The binder covers a largely helical surface of the formate dehydrogenase F4B subunit from Rhodobacterales, possibly a single domain of that protein. Helices and loops form a hydrophobic patch there, bordered by charged side chains. The binder is a nanobody, with three variable loops (CDR1 to CDR3) on a framework, and both chains are numbered sequentially. Every structure and change in binding described here comes from computation, not experiment.

Target: MSLAAQNQEDRLLSLASDLVDRTPEPPSFLGAGIMAAAALDLAHDSRSFARKLEIAHALVLRECVTLAEDLGLIEIDDRQDRSQRLFFRLSDLGRSRVSACVTG

Starting design: EVQLVESGGGLVQAGGSLRLSCVASGISISNNFMAWYRQPPGNERDWVATIYRDITLYADSVKGRFTVSRDNAKNTLYLQMNSLEPEDTATYYCWDVSTDIWGQGTLVTVSS

Here is the predicted structure of the unmutated complex.
Amino acid sequence: MSLAAQNQEDRLLSLASDLVDRTPEPPSFLGAGIMAAAALDLAHDSRSFARKLEIAHALVLRECVTLAEDLGLIEIDDRQDRSQRLFFRLSDLGRSRVSACVTG
Amino acid sequence: EVQLVESGGGLVQAGGSLRLSCVASGISISNNFMAWYRQPPGNERDWVATIYRDITLYADSVKGRFTVSRDNAKNTLYLQMNSLEPEDTATYYCWDVSTDIWGQGTLVTVSS
């Protein structure tokens, strides 16, 4: 793994920790990781995220649905039926939560 | 069968220390995304610490007092807890995020 890729993972996980620790009604650490990946432009779909962190794709899919439908922290832009891949971006609320962590 | 089994909980006075263990079987955890959570009595589970490869992260409430580590040869995740406070009283759970397996928990009670 290159130093640049290691730095990106470090930044992703650091932002995820801030999101889970410092926001009201926080997502799980996995959900915070998905939000952080979107915020840092490191992943925009469930399968790319799952591969990057070596996490089961089914878990990432379930967490994306929770983030979008239960928490309103992401929006799902597209869902491919065959691969079950979800494309996601931060919602306005999700961007607000990220902004609060980085301005802190 | 994949299992995570926590141990090392117990009753300790404030200011004391405990080391929790999470022994994995059926899977190697050496590079897995692992986390510690805790559930105080009557409350929801709270994130405590995360380890992924060489990266460790801690909740602000435990930073400087708790250390997460793993021993690959023993396939075991540890949480060293120092300077314990009554607010640290909780059931502590180990979570393998990579496979979505949780342990059963170990109770830590910190008395004043």

## Trial 1: Positions 50 and 53

What happens when the binder's CDR2 takes T50Y and R53H?

Result: Predicted affinity falls sharply. Originally, Thr50 rests on the target's Phe29, while Arg53 touches its Met1 and forms salt bridges with its Glu9 and Glu54. The variant cannot be placed reliably, so crowding by tyrosine and loss of charge are only possible explanations.

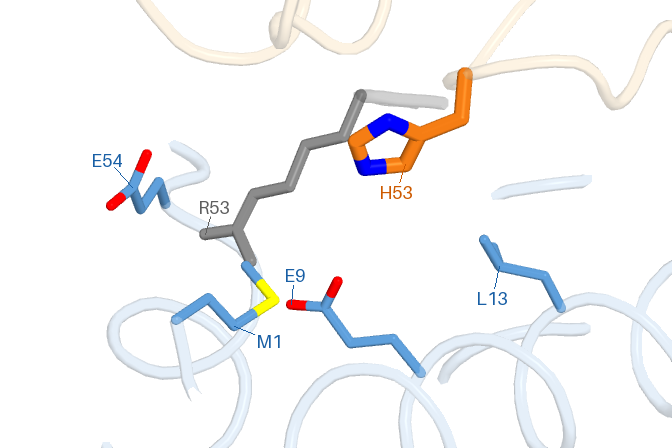
R53H beside target Met1, Glu9 and Glu54, with the old side chain gray, the new one orange and target residues blue. Each close-up shows one of several predicted models, with close polar atoms joined by dashes; a bond that most other predictions lack is treated as absent in the text.

## Trial 2: Positions 50 and 55

How do T50I and I55N, both in CDR2, fare?

Result: They are predicted to be very damaging, and no dependable pose emerges. Binder Ile55 normally lies against target Glu9, Asp10 and Leu13. Asparagine may cover that leucine poorly, or isoleucine may crowd target Phe29.

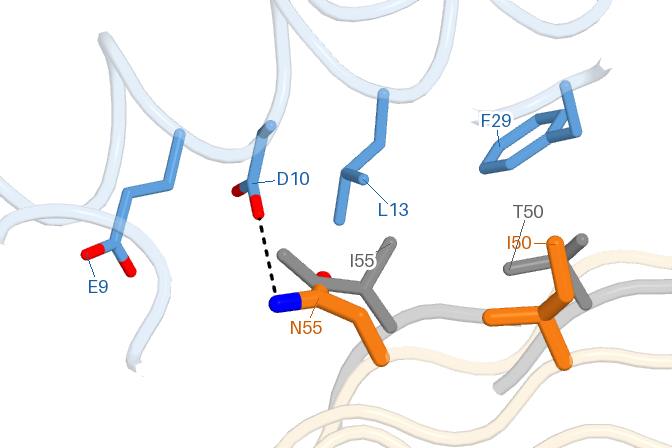
I55N and T50I with target Glu9, Asp10, Leu13 and Phe29.

## Trial 3: Positions 33 and 52

What follows from F33Y in CDR1 and Y52L in CDR2?

Result: The pair is predicted to weaken binding greatly. The original rings cover hydrophobic target residues: Phe33 meets Leu13, Phe29 and Ile55, and Tyr52 meets Leu13 and Leu53. Burying a hydroxyl at 33 could be costly, but the variant's placement is too uncertain to tell.

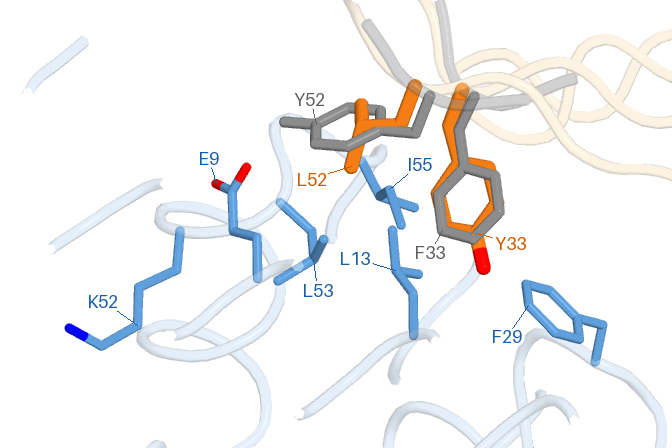
F33Y and Y52L with target Leu13, Phe29, Leu53 and Ile55.

## Trial 4: Positions 57 and 98

Do the rings added by L57Y in CDR2 and S98F in CDR3 suit this surface?

Result: They are predicted to impair binding severely. Binder Leu57 sits against target Leu13, Ser14 and Ser17, while Ser98 only grazes target Ile55, Ala56 and Leu59. Either ring may lack room, though there is no trustworthy model to check.

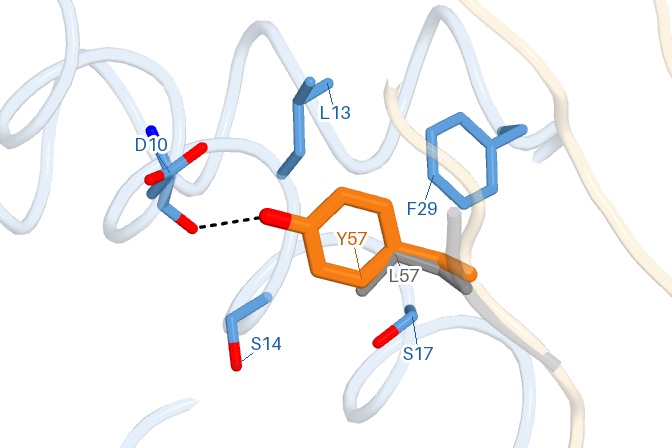
L57Y with target Leu13, Ser14 and Ser17.

## Trial 5: Positions 33 and 100

What about F33M in CDR1 with D100L in CDR3?

Result: Predicted affinity falls steeply, and the binder's position becomes uncertain. Its Asp100 ordinarily touches target Leu59 and pairs with target Arg62, a salt bridge leucine cannot make. Flexible methionine may also fit the hydrophobic patch less well.

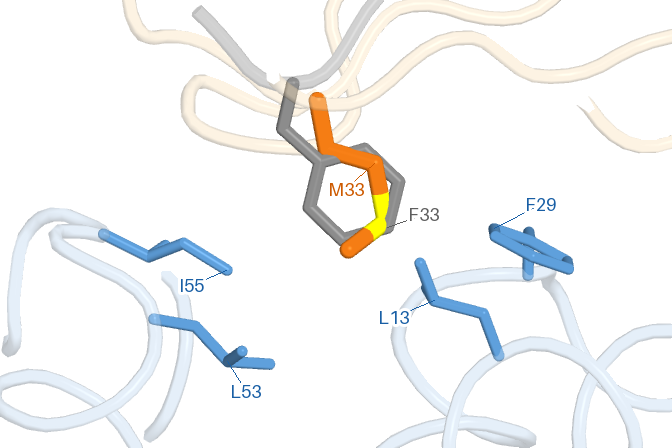
F33M with target Leu13, Phe29 and Ile55.

## Trial 6: Positions 50 and 98

How does the binder respond to T50F in CDR2 and S98D in CDR3?

Result: The edits are predicted to be highly damaging, again without a credible pose. Phenylalanine may be too large beside target Phe29, and aspartate brings charge near hydrophobic target Ile55 and Leu59.

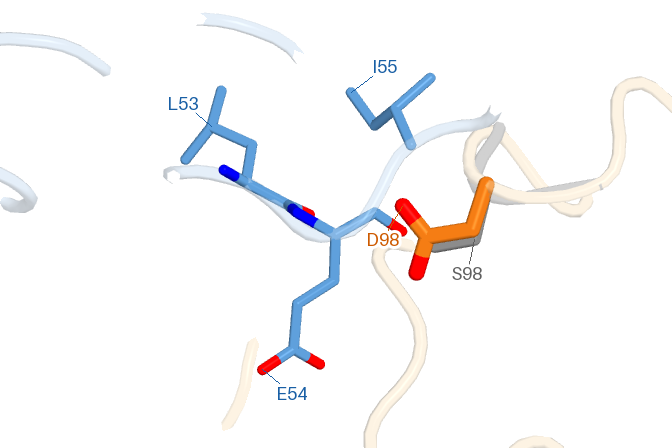
S98D, laid onto the earlier pose, with target Leu53, Glu54 and Ile55.

## Trial 7: Positions 52 and 59

What do Y52S and A59V do to CDR2?

Result: They are predicted to weaken binding substantially. Binder Ser52 hydrogen-bonds to target Glu9 but gives up tyrosine's packing on target Leu13 and Leu53. Val59, like alanine, just brushes target Asp21. Some packing appears elsewhere, but the salt bridge from binder Asp60 to target Arg22 disappears. The losses apparently outweigh the gains.

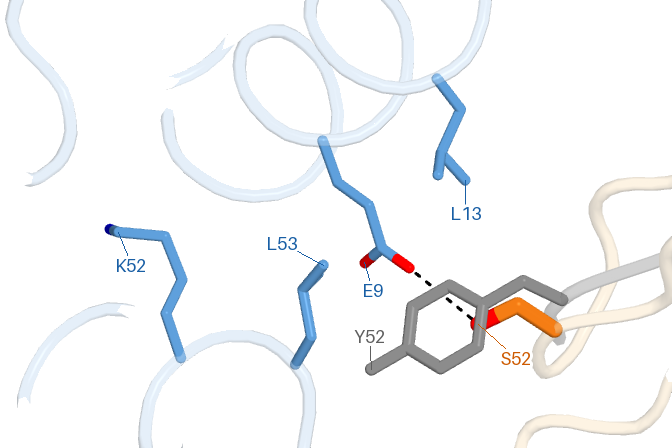
Y52S with target Glu9, Leu13 and Leu53.

## Trial 8: Positions 53 and 55

Where do R53Q and I55H, also in CDR2, lead?

Result: Predicted affinity falls a long way. Glutamine cannot reproduce arginine's salt bridges with target Glu9 and Glu54, and histidine may fit awkwardly against target Leu13. With no convincing pose, neither explanation can be confirmed.

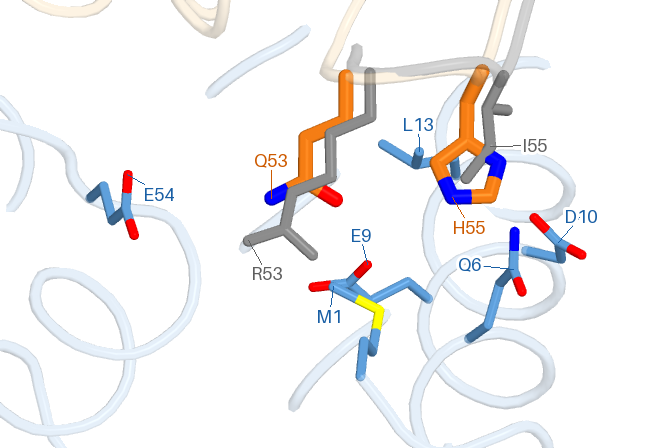
I55H and R53Q with target Glu9, Asp10, Leu13 and Glu54.

## Trial 9: Positions 98 and 100

What is the effect of S98T and D100V in CDR3?

Result: They are predicted to impair binding heavily. Binder Thr98 only skims target Leu59. Val100 touches target Arg62 but loses aspartate's salt bridge and its packing on Leu59. The missing charge is a plausible cause, although CDR2 contacts also shift.

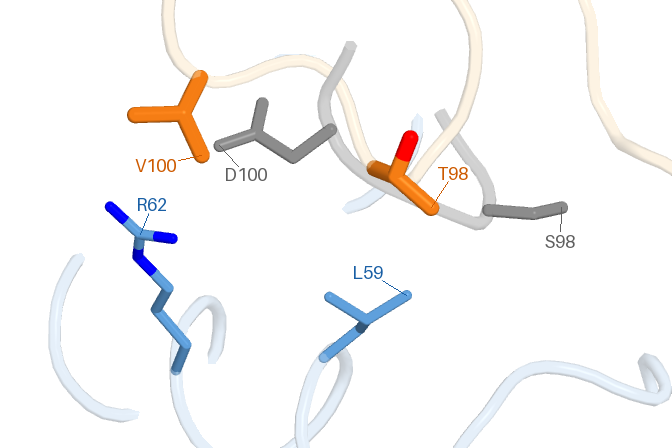
D100V and S98T with target Leu59 and Arg62, the old binder laid onto the new pose.

## Trial 10: Positions 55 and 57

How do the conservative CDR2 edits I55L and L57V compare?

Result: They are predicted to strengthen binding, and both enter the best design so far. Leu55 keeps isoleucine's contacts with target Glu9, Asp10 and Leu13. Val57 retains target Leu13 and Ser17 while trading Ser14 for Phe29, and binder Tyr52 now touches target Glu9. A snugger hydrophobic fit may explain the gain.

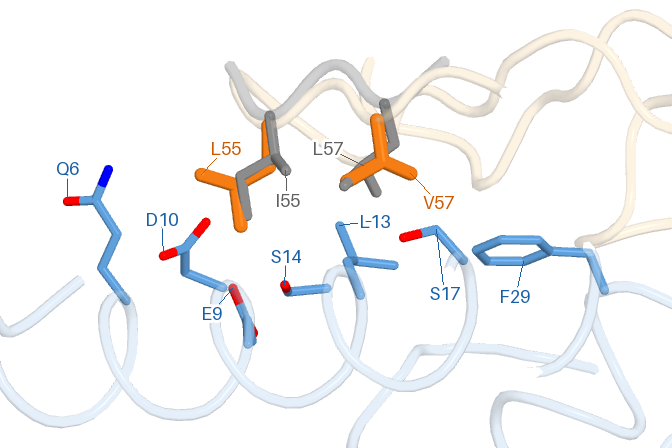
L57V and I55L with target Asp10, Leu13, Ser17 and Phe29.

## Trial 11: Positions 33 and 50

What do F33Y in CDR1 and T50V in CDR2 do to this design?

Result: The combination is predicted to be very damaging and yields no reliable complex. Both original residues contact target Phe29. One edit adds a hydroxyl and the other removes one, so polarity may matter here as well as size.

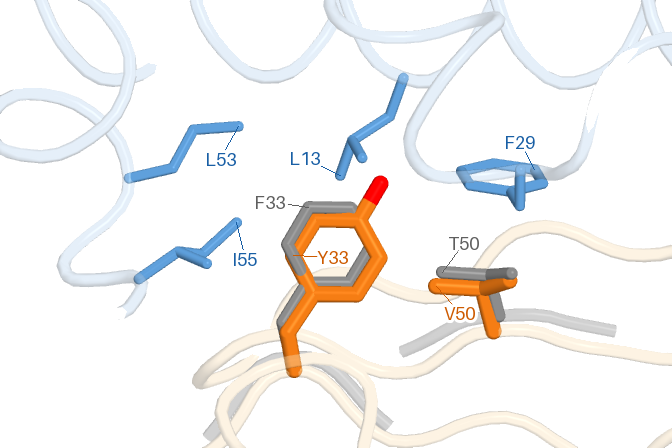
F33Y and T50V with target Leu13, Phe29, Leu53 and Ile55.

## Trial 12: Positions 33 and 97

What comes of F33W in CDR1 and V97S in CDR3?

Result: Predicted affinity falls drastically. Trp33 keeps phenylalanine's contacts and adds target Leu12, while Ser97 touches target Ile55 instead of valine's partner, Leu30. In the framework, Tyr37 loses its hydrogen bond to the target's Phe29 backbone, and Trp47 leaves target Asp21. The larger ring may displace the binder, or the valine may be missed.

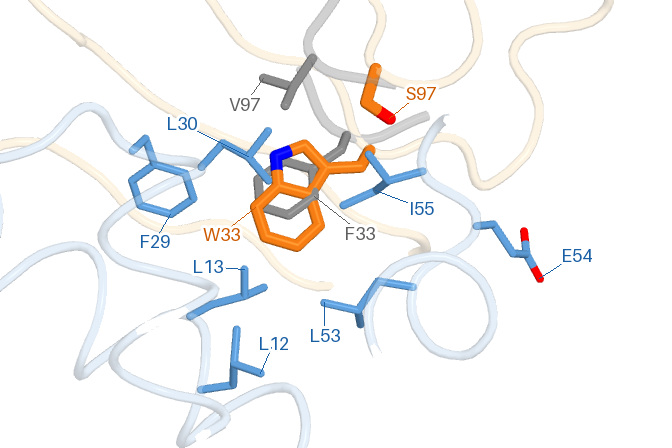
F33W and V97S with target Leu12, Phe29, Leu30 and Ile55.

## Trial 13: Positions 33 and 52

What happens with F33L in CDR1 and Y52K in CDR2?

Result: These edits are predicted to be advantageous and are carried forward. Leu33 only lightly contacts the patch that phenylalanine covered. Binder Lys52 gives up tyrosine's hydrogen bond to the target's Leu53 backbone, but lies along target Glu9, Leu13 and Leu53 and forms salt bridges with Glu9 and Glu54. A long carbon chain with a positive tip seems suited to this spot, though its share of the gain is unknown.

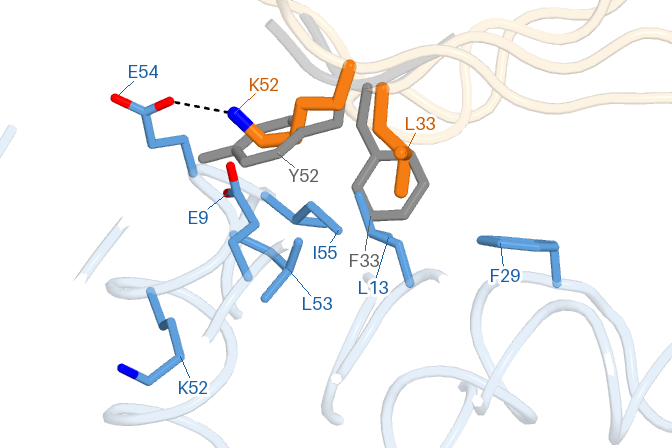
Y52K and F33L with target Glu9, Leu13, Phe29, Leu53 and Glu54.

## Trial 14: Positions 53 and 57

Do R53Y and V57L in CDR2 change the picture?

Result: They are predicted to be tolerated, with no clear change, and are not kept. Tyr53 replaces arginine's salt bridge to target Glu9 with packing on target Met1 and a hydrogen bond to Glu54. Leu57 keeps target Ser17 and exchanges Phe29 for Leu13 and Ser14. Positive charge at 53 thus seems dispensable, at least with binder Lys52 alongside.

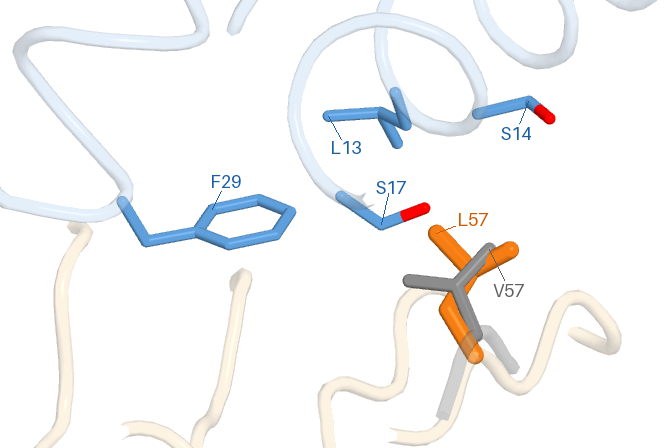
V57L with target Leu13, Ser14, Ser17 and Phe29.

## Trial 15: Positions 28 and 55

What do S28T in CDR1 and L55T in CDR2 bring?

Result: They are predicted to improve binding and join the best design so far. Binder position 28 has no lasting target contact before or after. Thr55 preserves packing on target Asp10 and Leu13 and adds a hydrogen bond to Asp10, plausibly because it offers both a methyl and a hydroxyl. Binder Val57 regains target Leu13, while binder Lys52 loses its salt bridge with target Glu9.

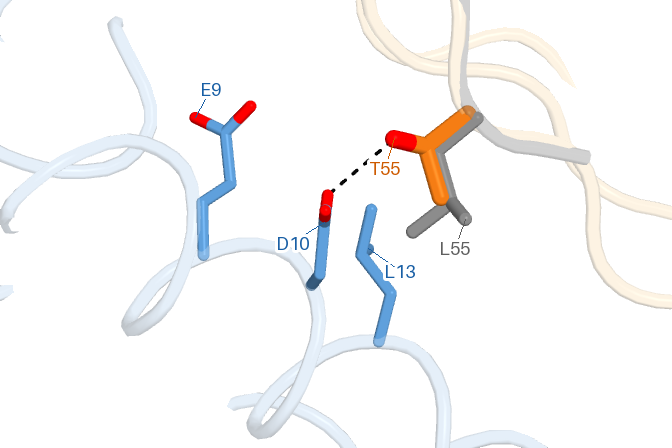
L55T with target Glu9, Asp10 and Leu13.

## Trial 16: Positions 52 and 100

How does the design handle K52Y in CDR2 and D100N in CDR3?

Result: The pair is predicted to weaken binding and is set aside. Tyr52 packs against target Glu9, Leu13 and Leu53, and Asn100 still touches target Leu59, but the salt bridges to target Glu54 and Arg62 vanish. Binder Leu33 also loses target Phe29. Similar packing without the charges suggests that at least one bridge matters.

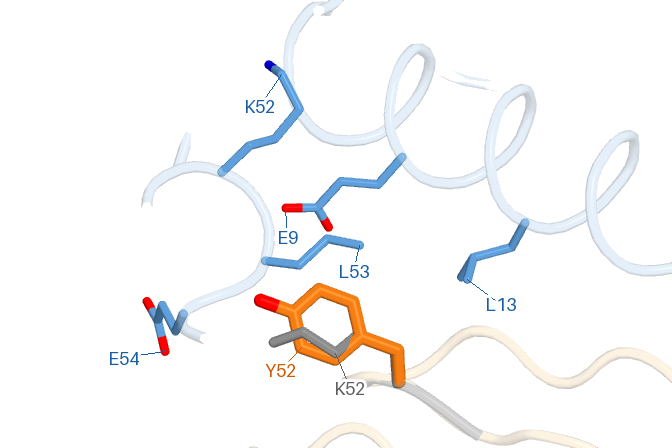
K52Y with target Glu9, Leu13, Leu53 and Glu54.

## What this target wants

The best design overall comes from trial 15 and differs from the start by S28T, F33L, Y52K, I55T and L57V. Its interface is modelled with confidence, and its predicted binding is much stronger.

Final design: EVQLVESGGGLVQAGGSLRLSCVASGITISNNLMAWYRQPPGNERDWVATIKRDTTVYADSVKGRFTVSRDNAKNTLYLQMNSLEPEDTATYYCWDVSTDIWGQGTLVTVSS

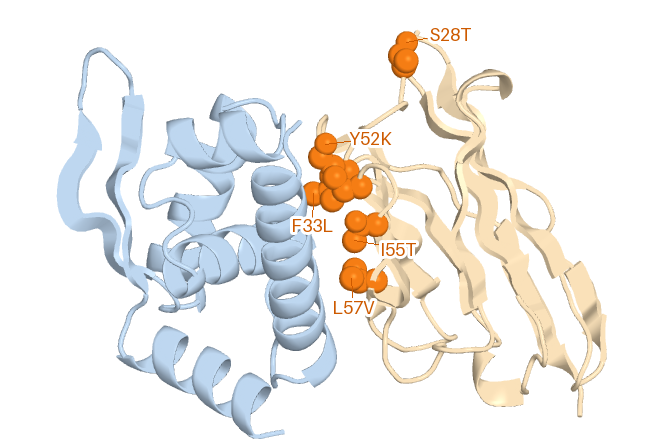
The final complex, with the target pale blue, the binder pale orange and side chains that differ from the start as orange spheres.

Because edits come in pairs, single-position preferences are inferences. The predictions favor compact side chains around target Leu13 and Phe29: leucine at binder position 33, threonine at 50 and valine or leucine at 57. At the polar border, they favor binder Lys52 near target Glu54, Thr55 beside target Asp10 and Asp100 opposite target Arg62. Position 53 accepts arginine or, in one pairing, tyrosine.

The binder's Tyr37, Trp47, Asp60 and Val97 complete the main contacts and look worth preserving. The predictions argue against replacing Thr50 or Ser98, neutralizing position 100, shortening position 52, or placing tyrosine or tryptophan at 33.